The target is a DUF460 domain-containing protein from a Micrarchaeota archaeon, possibly a single domain of it. Its binding site is a mostly helical surface, nonpolar in the middle and charged at the edge.

Target sequence: MIVGVDGGTWRAFAVLDFDGKLVALKSRKNWLPGEFLAEVSDYLPTIIACDKNPAPRKVLVLKSVFGARLFKPSKNLSQLQKHSLTRDFKVRNSHERDALASAIKAYNSVAAKISAVEKKSREAGVPAEQRLSVKRMVLKGETVANAIKSLG

Starting binder, an 82-residue miniprotein: NYKRQEKALIELRDAIEDPKVSTKELVKTMKELFKEIIELKKKAKTKEERDEVEMLLAMLLFLKKLLVQKIESEESKKKKNQ

The two are predicted to dock like this:
Amino acid sequence: MIVGVDGGTWRAFAVLDFDGKLVALKSRKNWLPGEFLAEVSDYLPTIIACDKNPAPRKVLVLKSVFGARLFKPSKNLSQLQKHSLTRDFKVRNSHERDALASAIKAYNSVAAKISAVEKKSREAGVPAEQRLSVKRMVLKGETVANAIKSLG
Amino acid sequence: NYKRQEKALIELRDAIEDPKVSTKELVKTMKELFKEIIELKKKAKTKEERDEVEMLLAMLLFLKKLLVQKIESEESKKKKNQ
Repeated sequence: MIVGVDGGTWRAFAVLDFDGKLVALKSRKNWLPGEFLAEVSDYLPTIIACDKNPAPRKVLVLKSVFGARLFKPSKNLSQLQKHSLTRDFKVRNSHERDALASAIKAYNSVAAKISAVEKKSREAGVPAEQRLSVKRMVLKGETVANAIKSLG
Repeated sequence: NYKRQEKALIELRDAIEDPKVSTKELVKTMKELFKEIIELKKKAKTKEERDEVEMLLAMLLFLKKLLVQKIESEESKKKKNQ
């Protein structure tokens, strides 16, 4: 999954699948850090995304613990960019918008690679149930060939 | 501050993924880190310190899940090769 995160006294996360579909969008005031990490972990993060450059320390910690790829923008996302990215989604507050904008920006940065990996996996005869694992490995830095070989 | 324990947990995460590292040594390291973090929890006074310790504990619990999965996977491979 592609997971955008927003920290502070209001924590939020947004989860996109590899088709860019929204799977979860959650926020909570005074969300305990352990509970937040545990809920995010259930979505098997492949990419951890934020809306700031440099990425906040706690985002780097999450990315490292999950063994995920970091996404950060070249510059802090502006409020205009965040509203543009999220305009077709129902968000309950600015923290959910920040998390969702981060996830969408990350998805847009890898969408073409995801589509190419899907096509190559199909052409190589990879069963449908294993294609997600190939995408995860390639997004983390494996070649398609090596990811497919690692299946068995 | 807590950066040493944080770094040690990240190194443990990497070691869990390394097939050359003994799962017995990983369990020992994880138990030692748990004891250290519990001592830090006893000493935490501010909200900021308590939040840092909670994050370290959450990291450790997640790494425990990964280690259990590694142990189960290695046991399954041994049975397959018999």

The binder's first helix meets target R57, V61 and S64 to F66, while its third covers target P33, G34, L37, S41, V61, V65 and F66. All structures and binding outcomes here come from computation, not measurement. Substitutions are always in the binder, and each design is built on and compared with the template, the best design so far.

## Design 1

What follows from E to W at position 6, R to N at 13, M to L at 55 and F to D at 62?

The design is a far poorer predicted binder, with no reliable pose. In the template, E6 pairs with target R57, R13 hydrogen-bonds to the backbone of target V65 and F66, M55 rests on target P33 and L37, and F62 covers target S41, V65 and F66. Aspartate seems ill suited to that largely nonpolar patch, but any of the four could contribute.

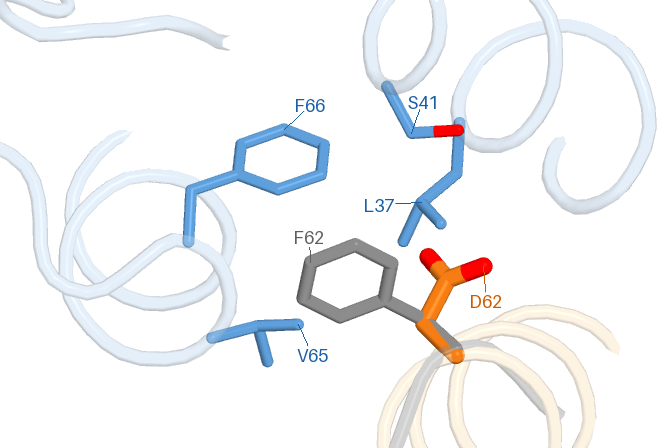
F to D at 62, overlaid on the template's pose near target L37, S41, V65 and F66, with the old side chain gray, the new one orange and target residues blue. Throughout, dashed lines are the polar contacts of just the one model drawn; only those that persist from model to model count as bonds in the text.

## Design 2

How does the binder fare with R to T at position 13, E to Y at 54, M to I at 59 and F to V at 62?

It ranks far worse, and its placement becomes uncertain. Binder M59 normally lies against target V61 and V65, while E54 only grazes target G34. The short, branched replacements at 13, 59 and 62 may all fail to reach target V65, though their effects cannot be separated.

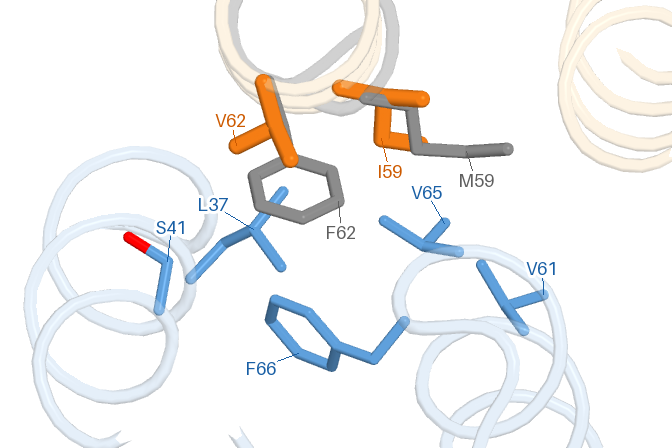
F to V at 62 and M to I at 59, with target L37, S41, V61, V65 and F66.

## Design 3

What about E to R at position 6, I to L at 10, R to E at 13 and F to Y at 62?

This design is expected to be a much weaker binder, and no dependable pose emerges. Arginine at 6 would face target R57 with a like charge, and glutamate at 13 cannot donate arginine's hydrogen bonds. The subtler changes, at 10 beside target S64 and at 62, cannot be judged in this company.

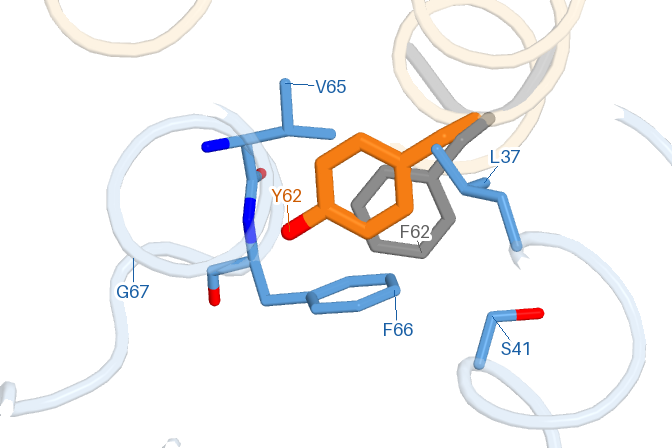
F to Y at 62, overlaid on the template's pose near target S41, V65 and F66.

## Design 4

Does E to A at position 52, in the third helix, matter?

The design comes out behind in the prediction. Binder E52 only brushes target R57 and K58, and alanine makes no lasting contact. Binder E6 also slips off target V61. An acid near two basic residues may help even without close contact.

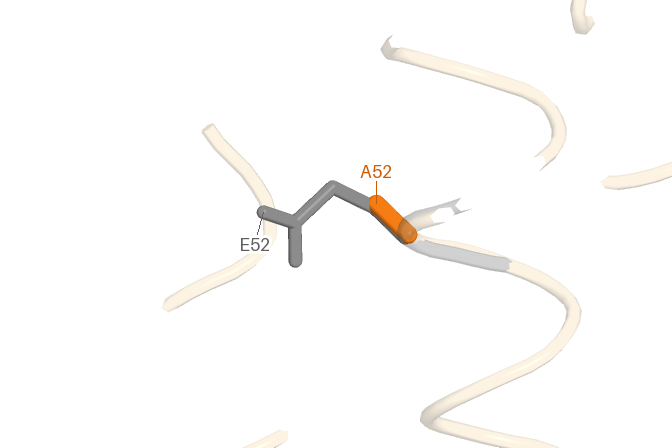
E to A at 52, with the old binder overlaid on the new pose and no target residue near enough to draw.

## Design 5

What does F to H at position 62 do?

It gives a poorer predicted binder. Histidine keeps the contacts with target V65 and F66 but loses S41. Its smaller, more polar ring probably covers this patch less well.

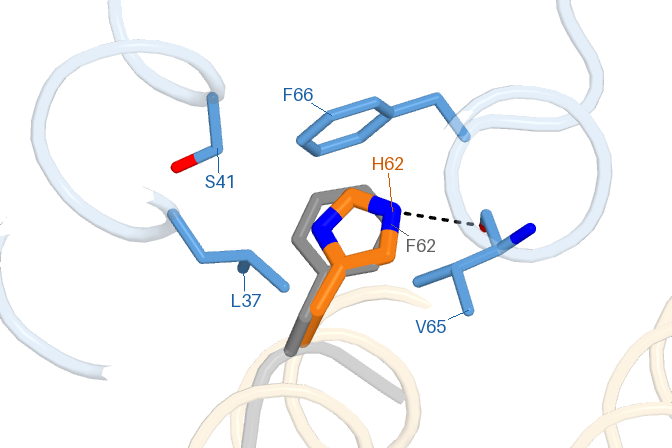
F to H at 62, with target L37, S41, V65 and F66.

## Design 6

What happens with D to K at position 51, a charge reversal in the third helix?

The design ranks better and becomes the template. Aspartate touches only target P33, whereas lysine lies across both L32 and P33, suggesting that its long hydrocarbon stem is useful. The gain comes despite binder A58 losing target L37 and binder R13 nearing the like-charged target K140.

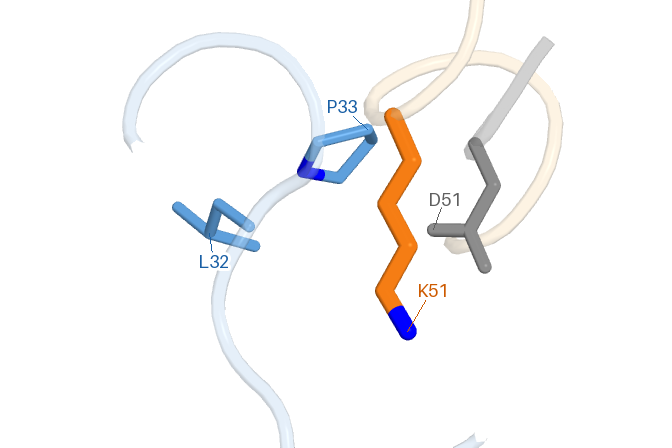
D to K at 51, with target L32 and P33.

## Design 7

How do I to V at position 10, K to A at 51, E to D at 54 and A to L at 58 work together?

The prediction puts them far behind, without a trustworthy pose. In this template, E54 hydrogen-bonds to the backbone of target G34 and E35, and A58 sits against G34. Leucine may crowd that close approach, while the other three substitutions shorten side chains that touch the target. No single cause is established.

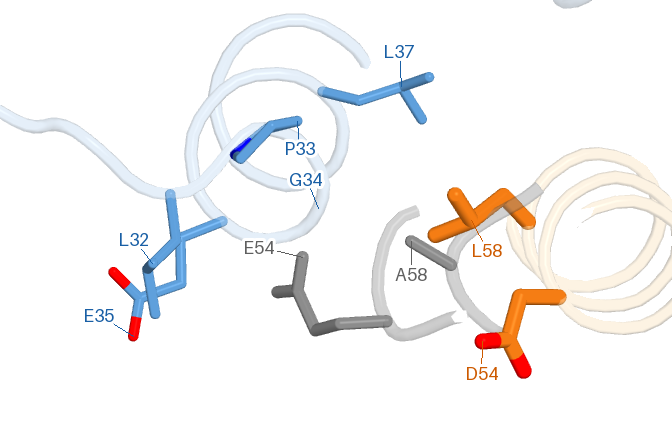
A to L at 58 and E to D at 54, with target L32, P33, G34, E35 and L37.

## Design 8

Where do R to V at position 13, K to I at 51, E to Y at 54 and M to W at 55 leave the binder?

It is expected to be a far weaker binder and cannot be placed reliably. The side chains that hydrogen-bond to the target backbone, R13 and E54, are both replaced. Two large rings may also crowd target P33 and G34, but the blame cannot be divided.

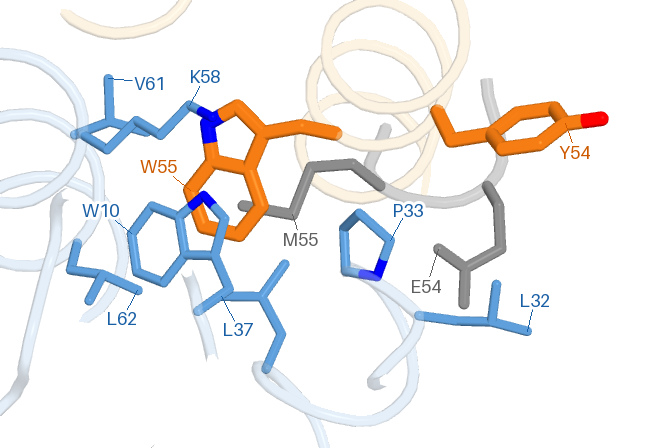
M to W at 55 and E to Y at 54, with target residues including L32, P33, L37 and V61.

## Design 9

What is the effect of R to Y at position 13 alone?

The design ranks far worse, with no convincing pose. Arginine lies along target V65 and reaches the backbone of V65 and F66, where carbonyls at a helix end can welcome a positive hydrogen-bond donor. Rigid, neutral tyrosine apparently cannot do the same. Losing arginine could likewise contribute to the results with N, T, E and V here.

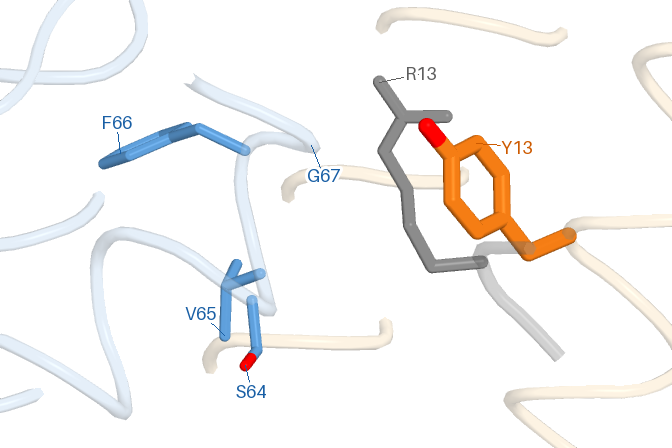
R to Y at 13, with target S64, V65, F66 and G67.

## Design 10

What comes of E to M at position 6, E to D at 25, M to F at 55 and L to I at 63?

The result is a poorer predicted binder. Binder M6 still touches target V61 but cannot form the salt bridge to R57, a plausible cost. Binder F55 adds target V61 to P33 and L37, while binder M59 shifts from V61 to L37. Position 63 loses a faint contact with target V65, and position 25, in the second helix, has no lasting contact either way.

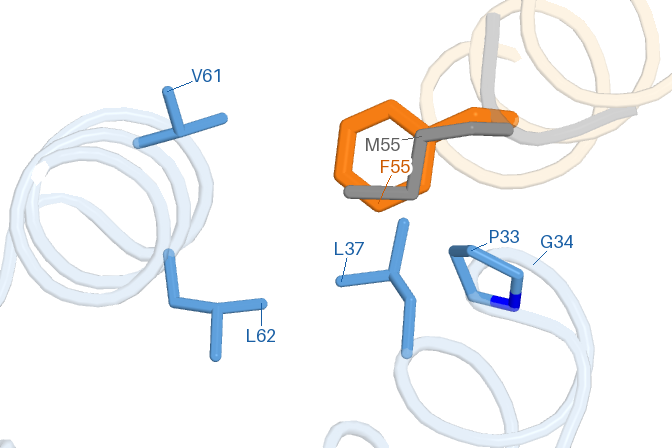
M to F at 55, with target P33, G34, L37, V61 and L62.

## Design 11

How does F to M at position 62 compare with the template?

It falls far behind in the prediction, and the pose is no longer dependable. Methionine is nonpolar too, so that property alone seems insufficient against target S41, V65 and F66. Histidine's smaller setback suggests that a flat ring matters.

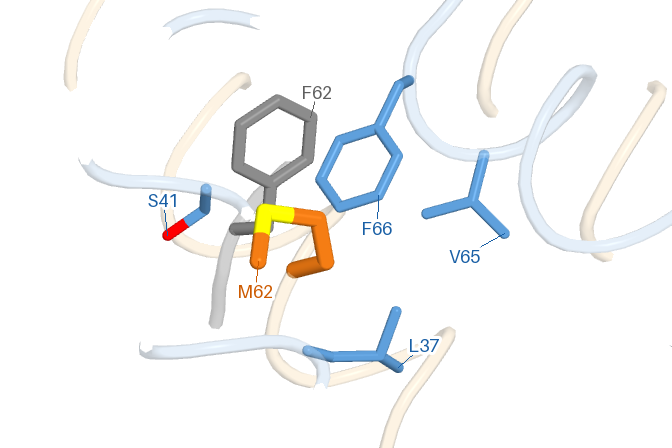
F to M at 62, with target L37, S41, V65 and F66.

## Design 12

What does M to F at position 55 do by itself?

The design is a better predicted binder and takes over as the template. Phenylalanine keeps methionine's contacts with target P33 and L37 and adds V61 and L62, probably filling the nonpolar space between two target helices more fully. Binder K3 now lies near the like-charged target R57. Design 10's setback therefore seems to involve its other substitutions.

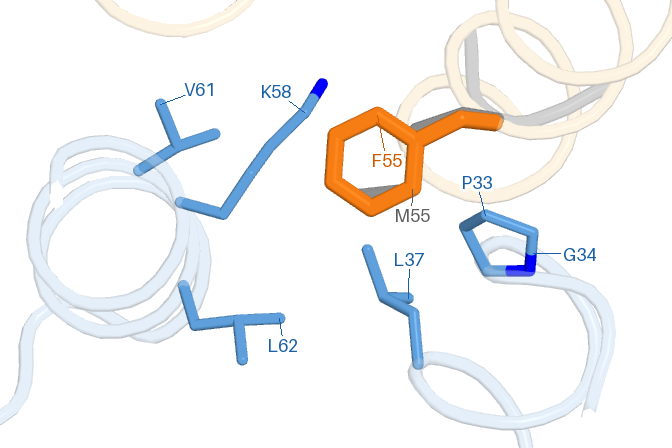
M to F at 55, with target P33, L37, V61 and L62 among the residues shown.

## Design 13

What follows from K to E at position 3, L to I at 9, E to A at 54 and E to K at 72?

This combination ranks far worse. Binder E3 removes the like-charge pairing with target R57 but hardly touches it, where lysine rested against it. Binder A54 loses the hydrogen bonds to target G34 and E35, a likely but unproven cause. Binder F55 also loses target L62, although A58 regains target L37. Positions 9 and 72 make no lasting target contact.

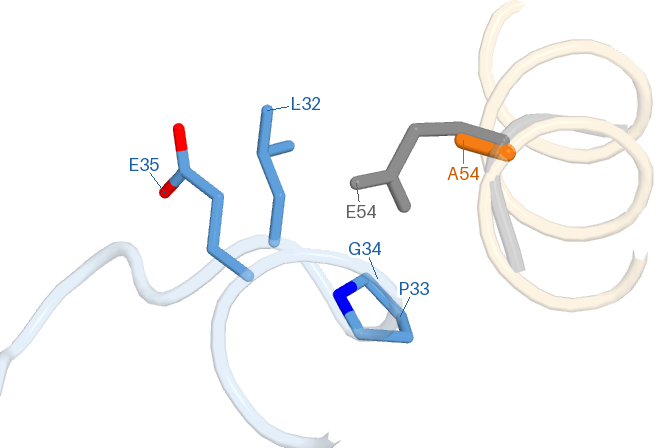
E to A at 54, with target L32, P33, G34 and E35.

## Design 14

How does the binder respond to K to E at position 7, E to R at 11, L to N at 33 and K to R at 70?

It comes out ahead in the prediction, and all four substitutions enter the template. None of these positions holds a contact with the target before or after, so the contacts do not explain the gain, and no one substitution can be credited.

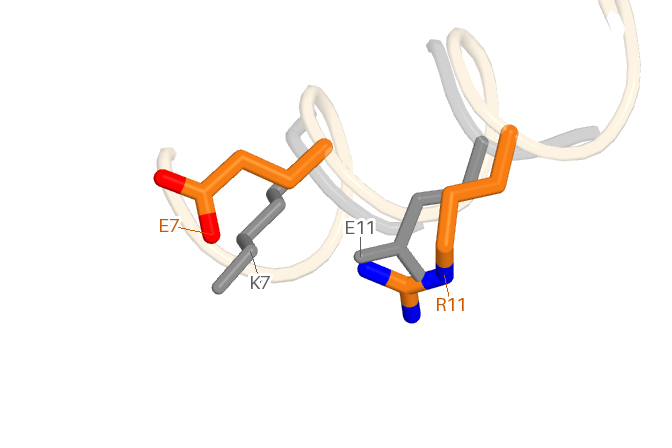
K to E at 7 and E to R at 11, with no target residue near enough to draw.

## Design 15

What about A to D at position 58?

A much weaker binder is expected. Aspartate still touches target G34, but binder K3 loses target R57 and binder E6 loses target V61. A larger, charged group in this tight spot, near target E35, may shift the whole binder. Crowding would also fit the leucine in design 7.

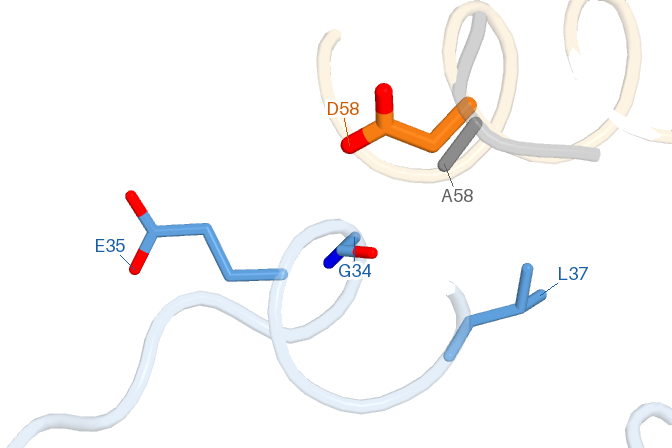
A to D at 58, with target G34, E35 and L37.

## Design 16

Does L to I at position 63 make a difference?

The design ranks about the same, and the template stays. Leucine's glancing contact with target V65 disappears, as does binder E6's contact with target V61, so neither seems essential. This points toward the lost salt bridge as the cost in design 10.

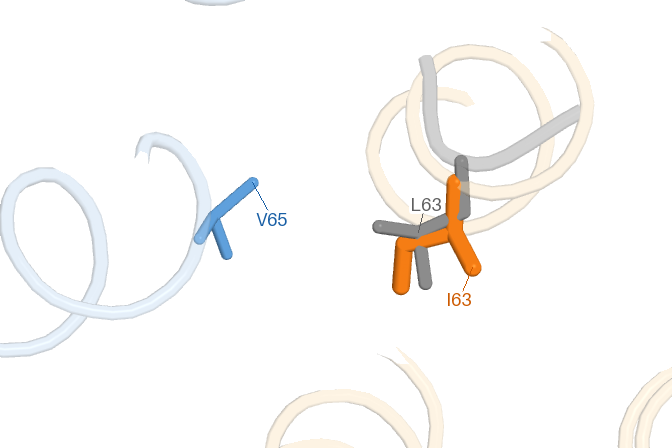
L to I at 63, with target V65.

## Design 17

What happens with I to F at position 10?

The design is a far poorer predicted binder, lacking a reliable pose. Isoleucine fits against the small target S64, where there may be too little room for a ring.

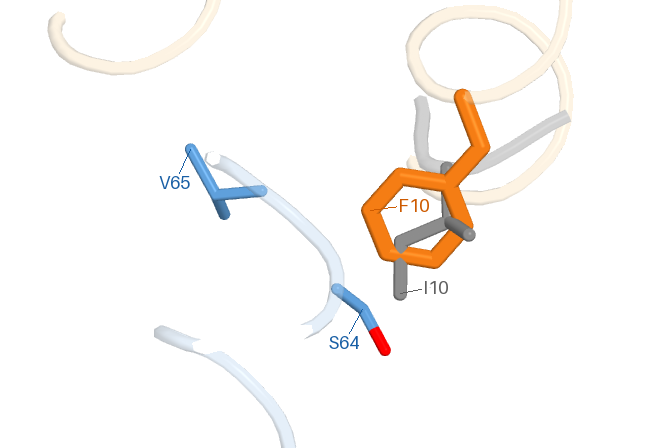
I to F at 10, with target S64 and V65.

## What the target wants

Design 14 is the best overall, a far better predicted binder than the start, with a confidently modelled interface. It carries K51 and F55, along with E7, R11, N33 and R70.

Final sequence: NYKRQEEALIRLRDAIEDPKVSTKELVKTMKENFKEIIELKKKAKTKEERKEVEFLLAMLLFLKKLLVQRIESEESKKKKNQ

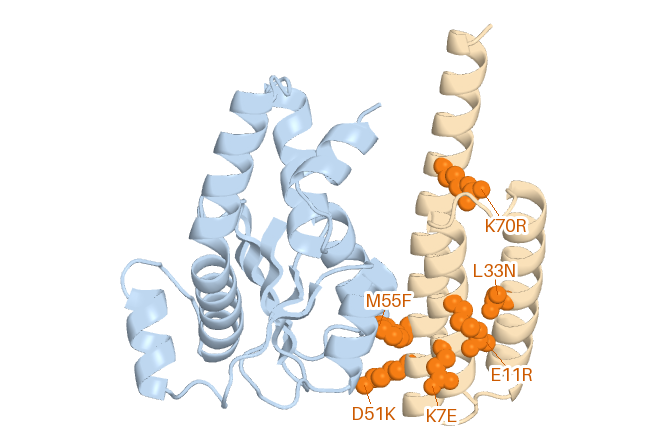
The final complex, with the target pale blue, the binder pale orange and side chains that differ from the start as orange spheres.

The predictions favor a nonpolar center on the binder's third helix: phenylalanine at 55 against target P33, L37, V61 and L62, and phenylalanine at 62 against target S41, V65 and F66. Binder M59, never changed alone, lies between them on target V61 and V65. The close approaches favor alanine at 58 against target G34 and isoleucine at 10 against target S64.

At the rim, the predictions favor lysine at 51 over target L32 and P33, and arginine at 13, which in the final model rests on target V65 and G67 without its earlier hydrogen bonds. Glutamate at 52 pairs with target K58. On evidence from combined substitutions only, glutamate also seems preferred at 6, pairing with target R57 and K58, and at 54, bonding to the backbone of target G34 and E35.

The changes to avoid, by these predictions, are replacing binder R13 or F62, adding a large ring at 10, putting an acid at 58, and removing the glutamates that face the target.